# Interface changes in a minibinder against a DUF4031 domain-containing protein

The starting design was a helical minibinder of 88 residues, modelled against a DUF4031 domain-containing protein. The target sequence may represent a single domain of that protein.

Target: MSVYVDRAKVPFKGQEWCHLMADTLEELHHFAQMLEIDARLFHRSASYPHYDITLQMRVMAIAYGAIDADRKTIIACGKKLKLQLNQSL

Starting design: SKAEEKAMRAYLRKMMRVERIYVKKIEKAKNKKEAKKILRRFERVARRILRRFLTNQNIKDKRFRKAAKEVMELAIEIVRRAAKRKKN

Co-folded model of the target and the binder:
Amino acid sequence: MSVYVDRAKVPFKGQEWCHLMADTLEELHHFAQMLEIDARLFHRSASYPHYDITLQMRVMAIAYGAIDADRKTIIACGKKLKLQLNQSL
Amino acid sequence: SKAEEKAMRAYLRKMMRVERIYVKKIEKAKNKKEAKKILRRFERVARRILRRFLTNQNIKDKRFRKAAKEVMELAIEIVRRAAKRKKN
């Protein structure tokens, strides 16, 4: 079971941001809580369920075992998460 | 270890906080010469924060040591970009 970070660099409020995802929503939330990422940074309704994290947090996520994933991996992971979110409802 | 993980989170918060302080100092600088002095001061402060973190917390995990250095380097680059945007 794995957690992933993508390679986005989205500028917002003076920071650059990327996305944190995981194979399951439970793993995603557990990993985010371990890093003390604000729950308000979780977005479930856009393209794919994810947390927005700064590039500084991206470095920390990788140190904690997150995988630096390419775009194909991120898209596949996001589709699985979205399916899980819809099924649990 | 959990102690190293807690120390890493505290280090990240401190480095990001100090980074933001110095970006604001550069934004208030009168000219590029002053901004470069502020950048050089931040570089010294950031390296000291990393050195103290690695030494005082006895961080042995290679992943955490590498990540701590990369976080510092990213902070310095962010402040350097702010200094380069300064006019005059």
């Amino acid at each position: 079971m794995s957690v992933y970070v993508d390679r986005a660099k989205v500028p917002f409020k003076g920071q650059e941001w990327c996305h944190l995802m995981a194979d399951t929503l439970e793993e995603l939330h557990h990993f985010a809580q371990m890093l003390e990422i604000d729950a308000r940074l979780f977005h479930r309704s856009a393209s794919y369920p994810h947390y927005d994290i700064t590039l500084q947090m991206r470095v920390m996520a990788i140190a904690y075992g997150a995988i630096d994933a390419d775009r194909k991996t991120i898209i596949a992971c996001g589709k699985k998460l979205k399916l899980q979110l819809n099924q649990s409802l | 270890s959990k102690a190293e993980e807690k120390a890493m989170r505290a280090y990240l918060r401190k480095m990001m906080r100090v980074e933001r302080i110095y970006v604001k100092k550069i934004e208030k600088a009168k000219n590029k010469k002053e901004a470069k002095k502020i950048l050089r001061r931040f570089e010294r402060v950031a390296r000291r924060i990393l050195r103290r973190f690695l030494t005082n917390q006895n961080i042995k995990d290679k992943r955490f040591r590498k990540a701590a250095k990369e976080v510092m380097e990213l902070a310095i680059e962010i402040v350097r970009r702010a200094a380069k945007r300064k006019k005059n």

All structures and binding effects described here, however plausible, were computed rather than measured.

The binder rested its first and third helices on a largely helical face of the target. From helix 1, E5 met target Y64, M8 and L12 lay against target M60, and L12 also touched target M57. Binder R9 and R13 formed salt bridges with target E36, and binder E19 hydrogen-bonded to target Q56. From helix 3, F64, E70, V71 and L74 followed the target helix spanning L55 to A63, while R81 paired with target E16 on a strand.

## L74->V and R81->Q

Computed against the starting design, L74->V with R81->Q was negative for binding. In helix 3, L74 had rested against target L55 and Q56, and R81 had formed the salt bridge with target E16. The mutant could not be placed reliably on the target, so its contacts were unknown. Valine has less reach than leucine and glutamine lacks arginine's charge, so either change could have contributed. Neither was kept.

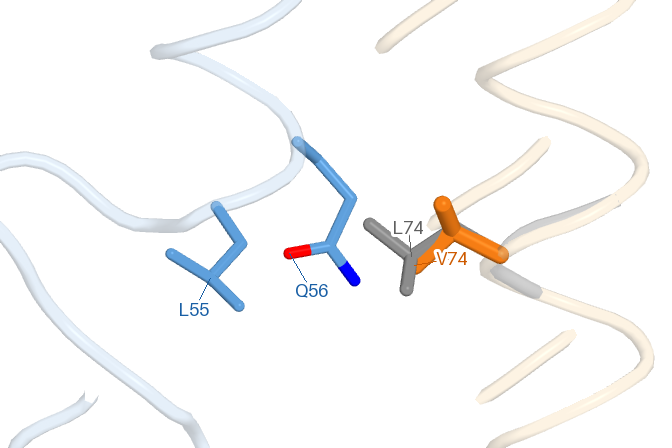
L74->V near target L55 and Q56, with the mutant laid onto the earlier pose, the old side chain gray, the new one orange and target residues blue. Dashes in these pictures mark polar contacts in a single prediction; the discussion ignores those that don't recur across predictions.

## R9->W

Predicted binding strength for the R9->W mutant was higher than for the starting design. In helix 1, arginine had paired with target E36, touched L35 and hydrogen-bonded to the backbone of M34. Tryptophan exchanged the polar interactions for contact with target M34, L35, M60 and Y64, a mostly nonpolar patch that plausibly suited its broad ring. Binder M8 also gained contact with target Y64, and binder R13 settled against target E36. The change was carried forward.

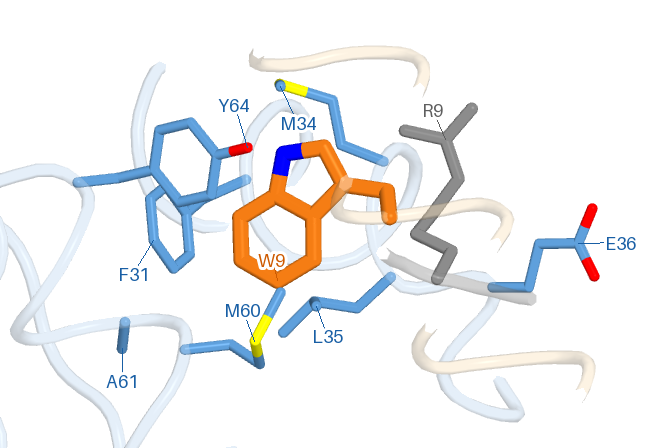
R9->W among target M34, L35, E36, M60 and Y64.

## E5->Q

The E5->Q mutant gave a predicted affinity on a par with the best design so far. Near the start of helix 1, glutamate had leaned on target Y64 and made a backbone hydrogen bond to it. Glutamine lost that bond but touched both M34 and Y64 of the target, while binder R13 lost its close packing with target E36. The negative charge at position 5 appeared dispensable, but the change was not adopted.

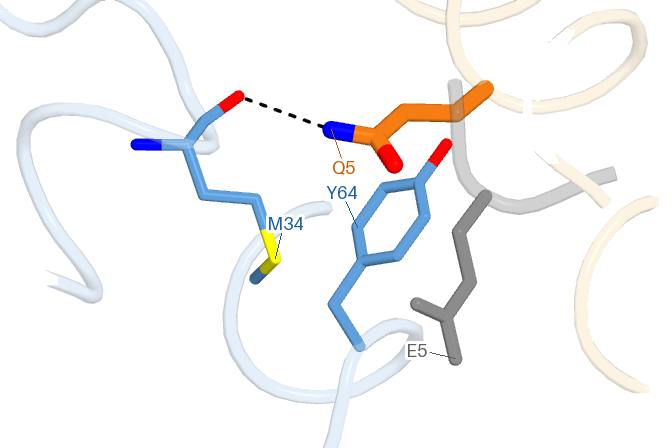
E5->Q beside target M34 and Y64.

## I78->V

I78->V was a predicted gain for binding over the best design so far. Isoleucine at this helix 3 position had only grazed target Q15 and Q56, whereas valine, smaller by a carbon, sat against Q15. A better local fit was possible, although so modest a difference in contacts did not clearly explain the gain. V78 was carried forward alongside W9.

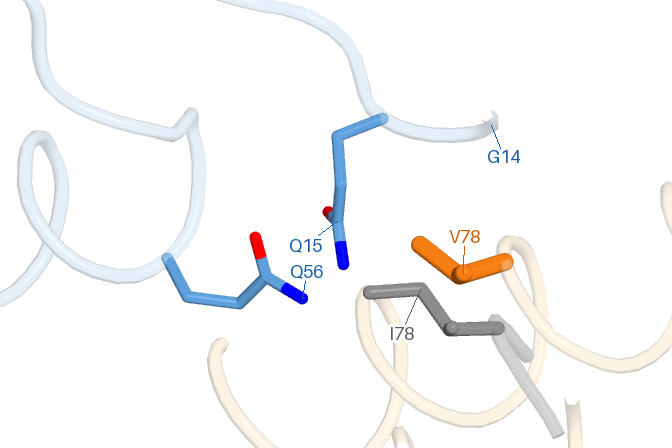
I78->V with target G14, Q15 and Q56.

## R63->F and V71->S

R63->F with V71->S greatly weakened predicted binding relative to the best design so far. In helix 3, R63 had touched target A63 and hydrogen-bonded to its backbone; phenylalanine, whose side chain cannot donate such a bond, found no lasting contact. Binder V71 had lain against target Q56 and V59, and serine replaced that packing with hydrogen bonding to Q56.

The binder also shifted. Its E5, M16 and R20 gained interactions with target Y64, Q56 and G14, respectively, while its W9, E19 and F64 lost theirs with target Y64, Q15 and A63. The new interactions evidently did not compensate, but the loss could not be assigned to either change alone. Both were discarded.

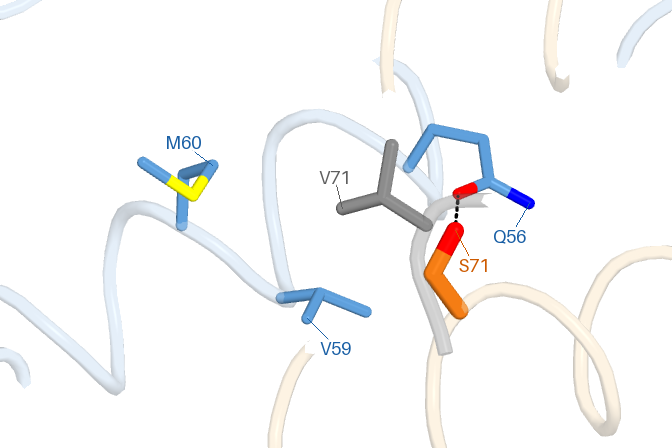
V71->S facing target Q56, V59 and M60.

## L74->V and A75->L

L74->V with A75->L, compared with the best design so far, was predicted to reduce affinity sharply. In helix 3, L74 had covered target L55 and Q56, while A75 had scarcely reached Q56. No dependable bound arrangement emerged for the mutant. Shortening residue 74 may have removed useful packing, and enlarging residue 75 may have crowded target Q56. This pair shared L74->V with an earlier unfavorable mutant, but neither mutant isolated it. The pair was dropped.

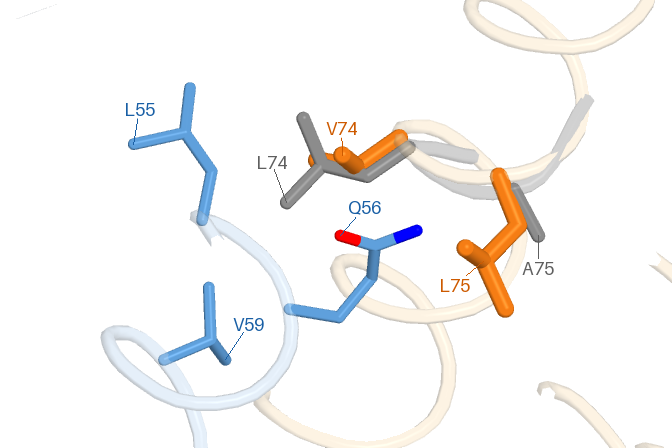
L74->V and A75->L near target L55, Q56 and V59, with the mutant laid onto the earlier pose.

## W9->R

Computed against the best design so far, the reversion W9->R was roughly flat for binding. Tryptophan had contacted target L35, M60 and Y64; arginine kept L35 and restored the salt bridge with target E36. Binder E5 regained its backbone hydrogen bond to target Y64, while binder L12 and F64 lost contact with target Q56 and Y64, respectively. With V78 present, charge pairing and nonpolar packing seemed comparable options, suggesting that tryptophan's earlier advantage depended on context. W9 stayed.

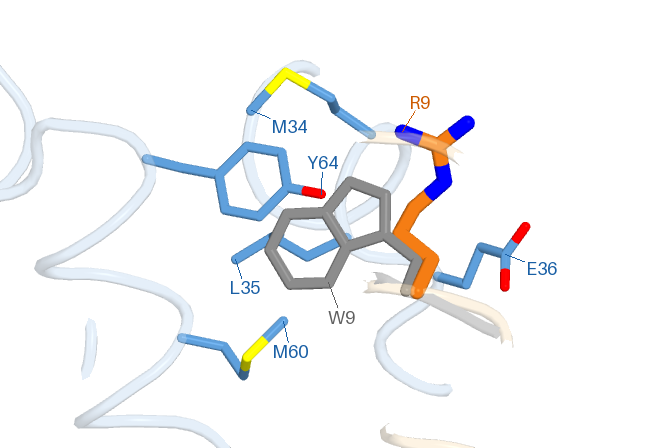
W9->R among target M34, L35, E36, M60 and Y64.

## E5->V and R85->Y

Modelled binding strength for the mutant combining E5->V and R85->Y was far lower than for the best design so far. Binder E5 had rested on target Y64, and R85, late in helix 3, had only brushed target G14. The mutant's placement was too uncertain to assign new contacts, and the old ones did not explain so large a loss. Valine's poorer helix propensity or tyrosine's bulky ring might have played a part. Neither change was retained.

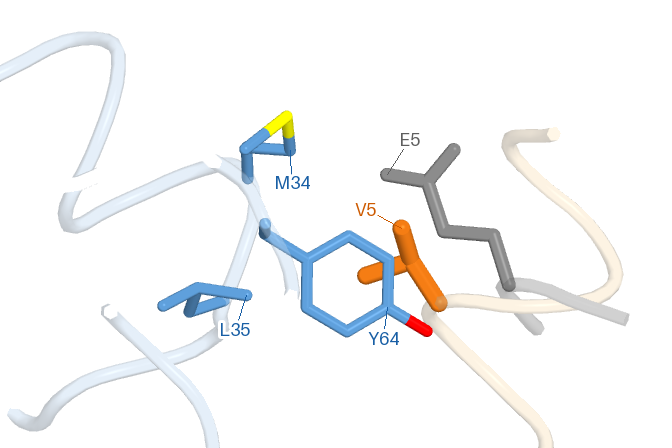
E5->V near target M34, L35 and Y64.

## E19->Q and A75->S

The mutant carrying E19->Q and A75->S showed a predicted affinity gain over the best design so far. In helix 1, glutamine preserved the hydrogen bonding that glutamate had made to target Q15 and Q56. In helix 3, serine hydrogen-bonded to target Q56, which alanine had hardly touched, and binder M16 also came against that residue. Neutral groups able both to donate and to accept hydrogen bonds may have suited these target amides, although the separate contributions were unresolved. Both changes joined W9 and V78.

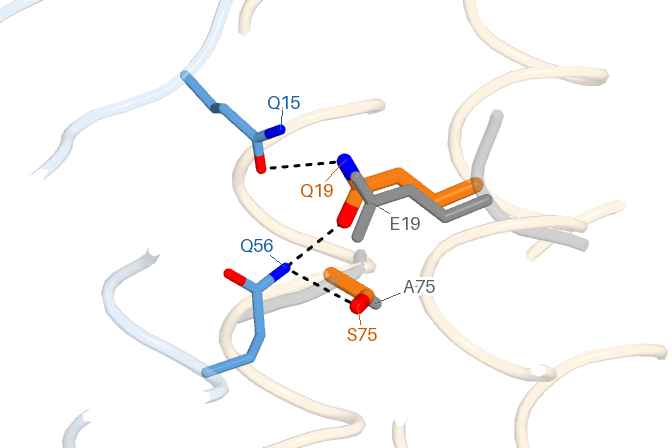
E19->Q and A75->S around target Q15 and Q56.

## E4->M

E4->M was predicted to be binding-neutral relative to the best design so far. Glutamate and methionine alike made only glancing contact with target Y64 from the beginning of helix 1, and binder M16 lost its contact with target Q56. Position 4 probably lay too near the edge of the interface for a nonpolar side chain to help. E4 was kept.

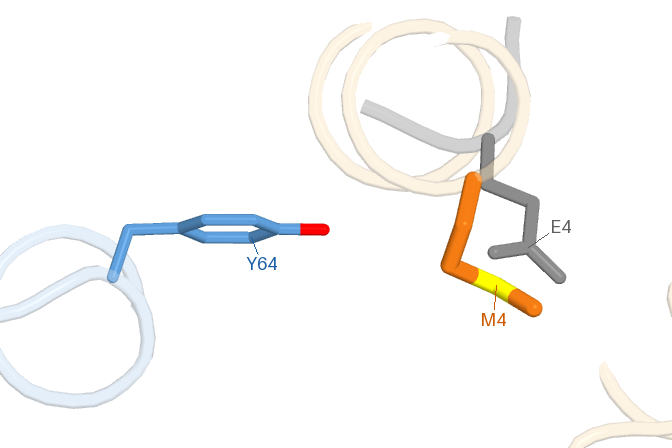
E4->M beside target Y64.

## V78->I

The reversion V78->I had essentially no effect on predicted binding compared with the best design so far. Valine had lain against target Q15, whereas isoleucine met neighboring E16. Binder E5, M16 and Q19 gained hydrogen bonds to target Y64, Q15 and the G14 backbone, respectively, but binder M16 and F64 lost contact with target M57 and A63. These exchanges may have balanced out, and valine's earlier advantage was not evident in this background. V78 remained.

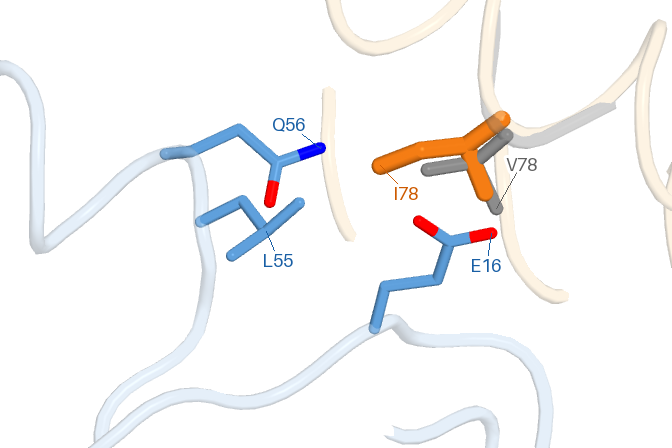
V78->I near target E16, L55 and Q56, with the old binder laid onto the new pose.

## L74->Y

L74->Y, compared with the best design so far, was predicted to reduce affinity for the target. Tyrosine maintained leucine's contacts with target L55 and Q56 and added hydrogen bonding to the side chain and backbone of target E16, so the contacts alone did not account for the loss. The rigid ring may have fitted less well, or the new bonds may not have repaid the cost of stripping water from polar groups. Leucine was retained.

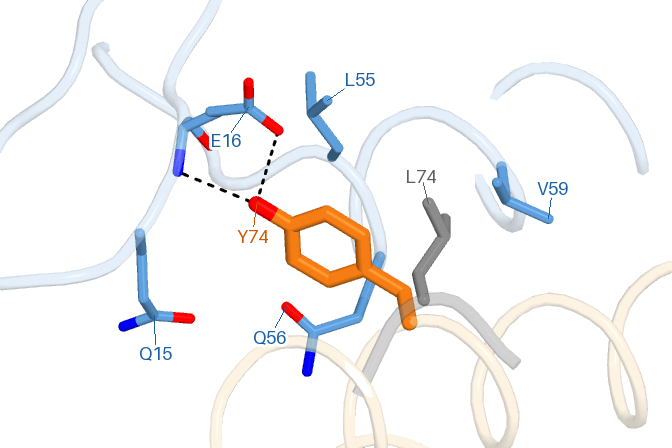
L74->Y with target Q15, E16, L55, Q56 and V59.

## E5->Q in the presence of Q19, S75 and V78

Computed against the best design so far, E5->Q was again about flat for binding. Glutamine lay against target Y64 just as glutamate had. The similar shapes of these side chains suggested that contact with the ring mattered more than charge. E5 was left in place.

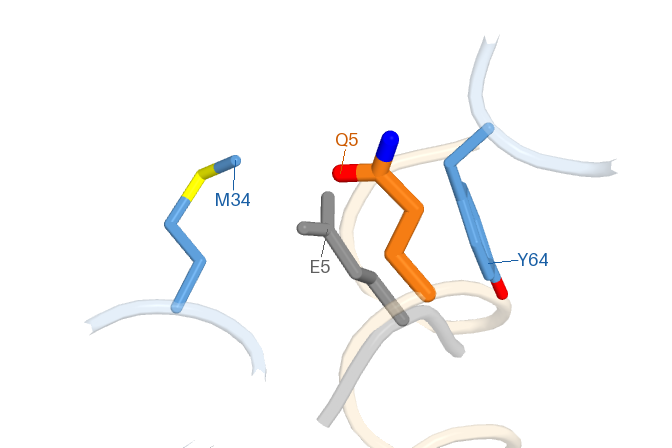
E5->Q next to target M34 and Y64.

## F64->D

Expected binding strength for the F64->D mutant seemed level with the best design so far. In helix 3, phenylalanine had rested on target A63 and Y64; aspartate gave up that packing and hydrogen-bonded to Y64. Tyrosine offers both an aromatic face and a hydroxyl group, which may explain why such different partners were tolerated. The change was not carried forward.

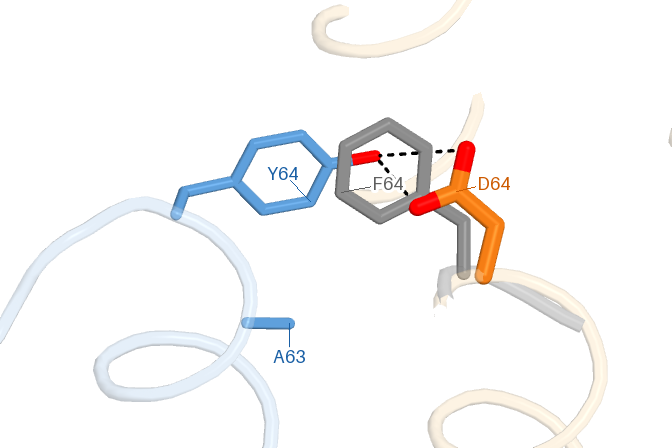
Binder F64->D beside target A63 and Y64.

## V78->N

The V78->N mutant showed approximate parity in predicted affinity with the best design so far. Asparagine sat against target Q15, as valine had, without gaining a hydrogen bond. This part of helix 3 therefore appeared not to require a nonpolar side chain. V78 was kept.

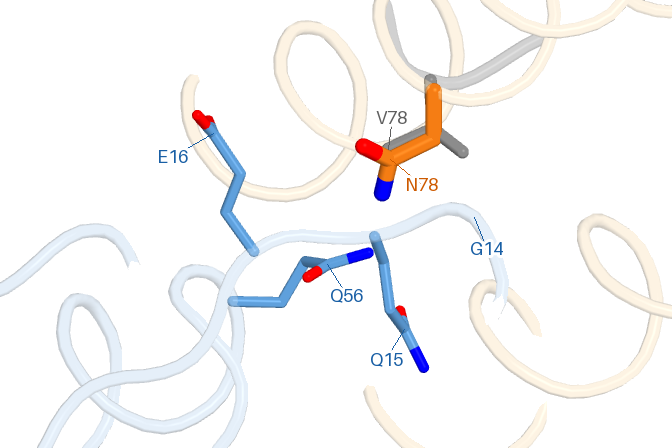
V78->N with target G14, Q15, E16 and Q56.

## W9->R and L12->F

W9->R with L12->F was a predicted gain for binding over the best design so far. In helix 1, W9 had covered target L35, M60 and Y64, whereas arginine only skimmed those residues and M34. Phenylalanine at position 12 met the same target residues as leucine: Q56, M57 and M60. Binder M16 lost contact with target M57, and target Q56 lost both its packing with binder V71 and its hydrogen bond with binder S75.

The larger ring may have filled the space beside the target methionines more fully. The earlier neutral result for W9->R was consistent with that reading, but it came from a different background, and L12->F was not examined alone. Both changes were kept.

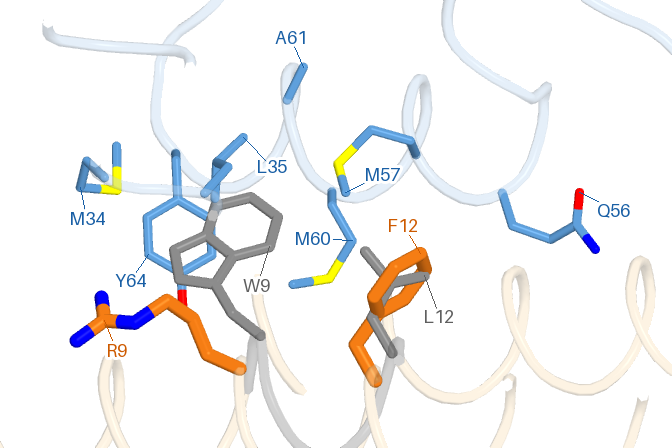
W9->R and L12->F among target M34, L35, Q56, M57, M60 and Y64.

## The design carrying L12->F, E19->Q, A75->S and I78->V

The last mutant was the best overall, with a confidently modelled interface and far better predicted binding than the starting design. Position 9 had returned to its original arginine.

Final design: SKAEEKAMRAYFRKMMRVQRIYVKKIEKAKNKKEAKKILRRFERVARRILRRFLTNQNIKDKRFRKAAKEVMELSIEVVRRAAKRKKN

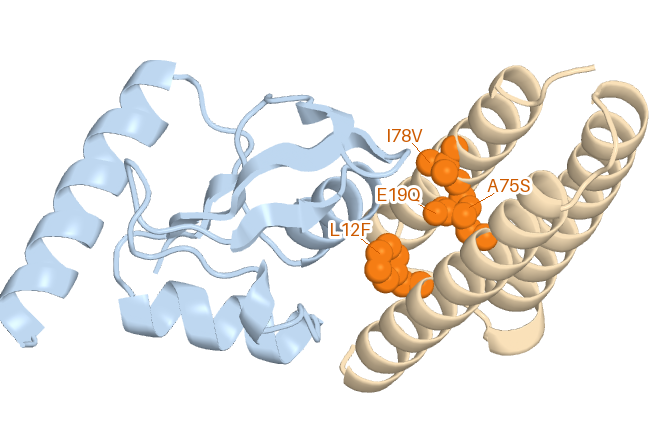
The whole final complex, with the target pale blue, the binder pale orange and side chains that differ from the start shown as orange spheres.

## What the predictions favored

The predictions favored nonpolar coverage of the target helix from L55 to Y64. In the final binder, M8 and F12 covered target M60, V71 met target V59, and L74 lay against target L55 and Q56. Polar interactions surrounded this core: binder R13 and R81 paired with target E36 and E16, and binder R63 hydrogen-bonded to the backbone of target A63. Near target Q15 and Q56, the neutral polar binder residues Q19 and S75 were favored together, although the serine's hydrogen bond did not persist.

Other binder positions allowed more choice. Position 9 accepted tryptophan or arginine depending on context, and position 78 accepted valine, isoleucine or asparagine once Q19 and S75 were present. Methionine at 4, glutamine at 5 and aspartate at 64 made little difference.

The clearest single change to avoid was L74->Y. The predictions also disfavored L74->V with either R81->Q or A75->L, R63->F with V71->S, and E5->V with R85->Y. Overall, they favored keeping aliphatic side chains at binder positions 71 and 74, specifically valine and leucine, over replacements that offered extra hydrogen bonds.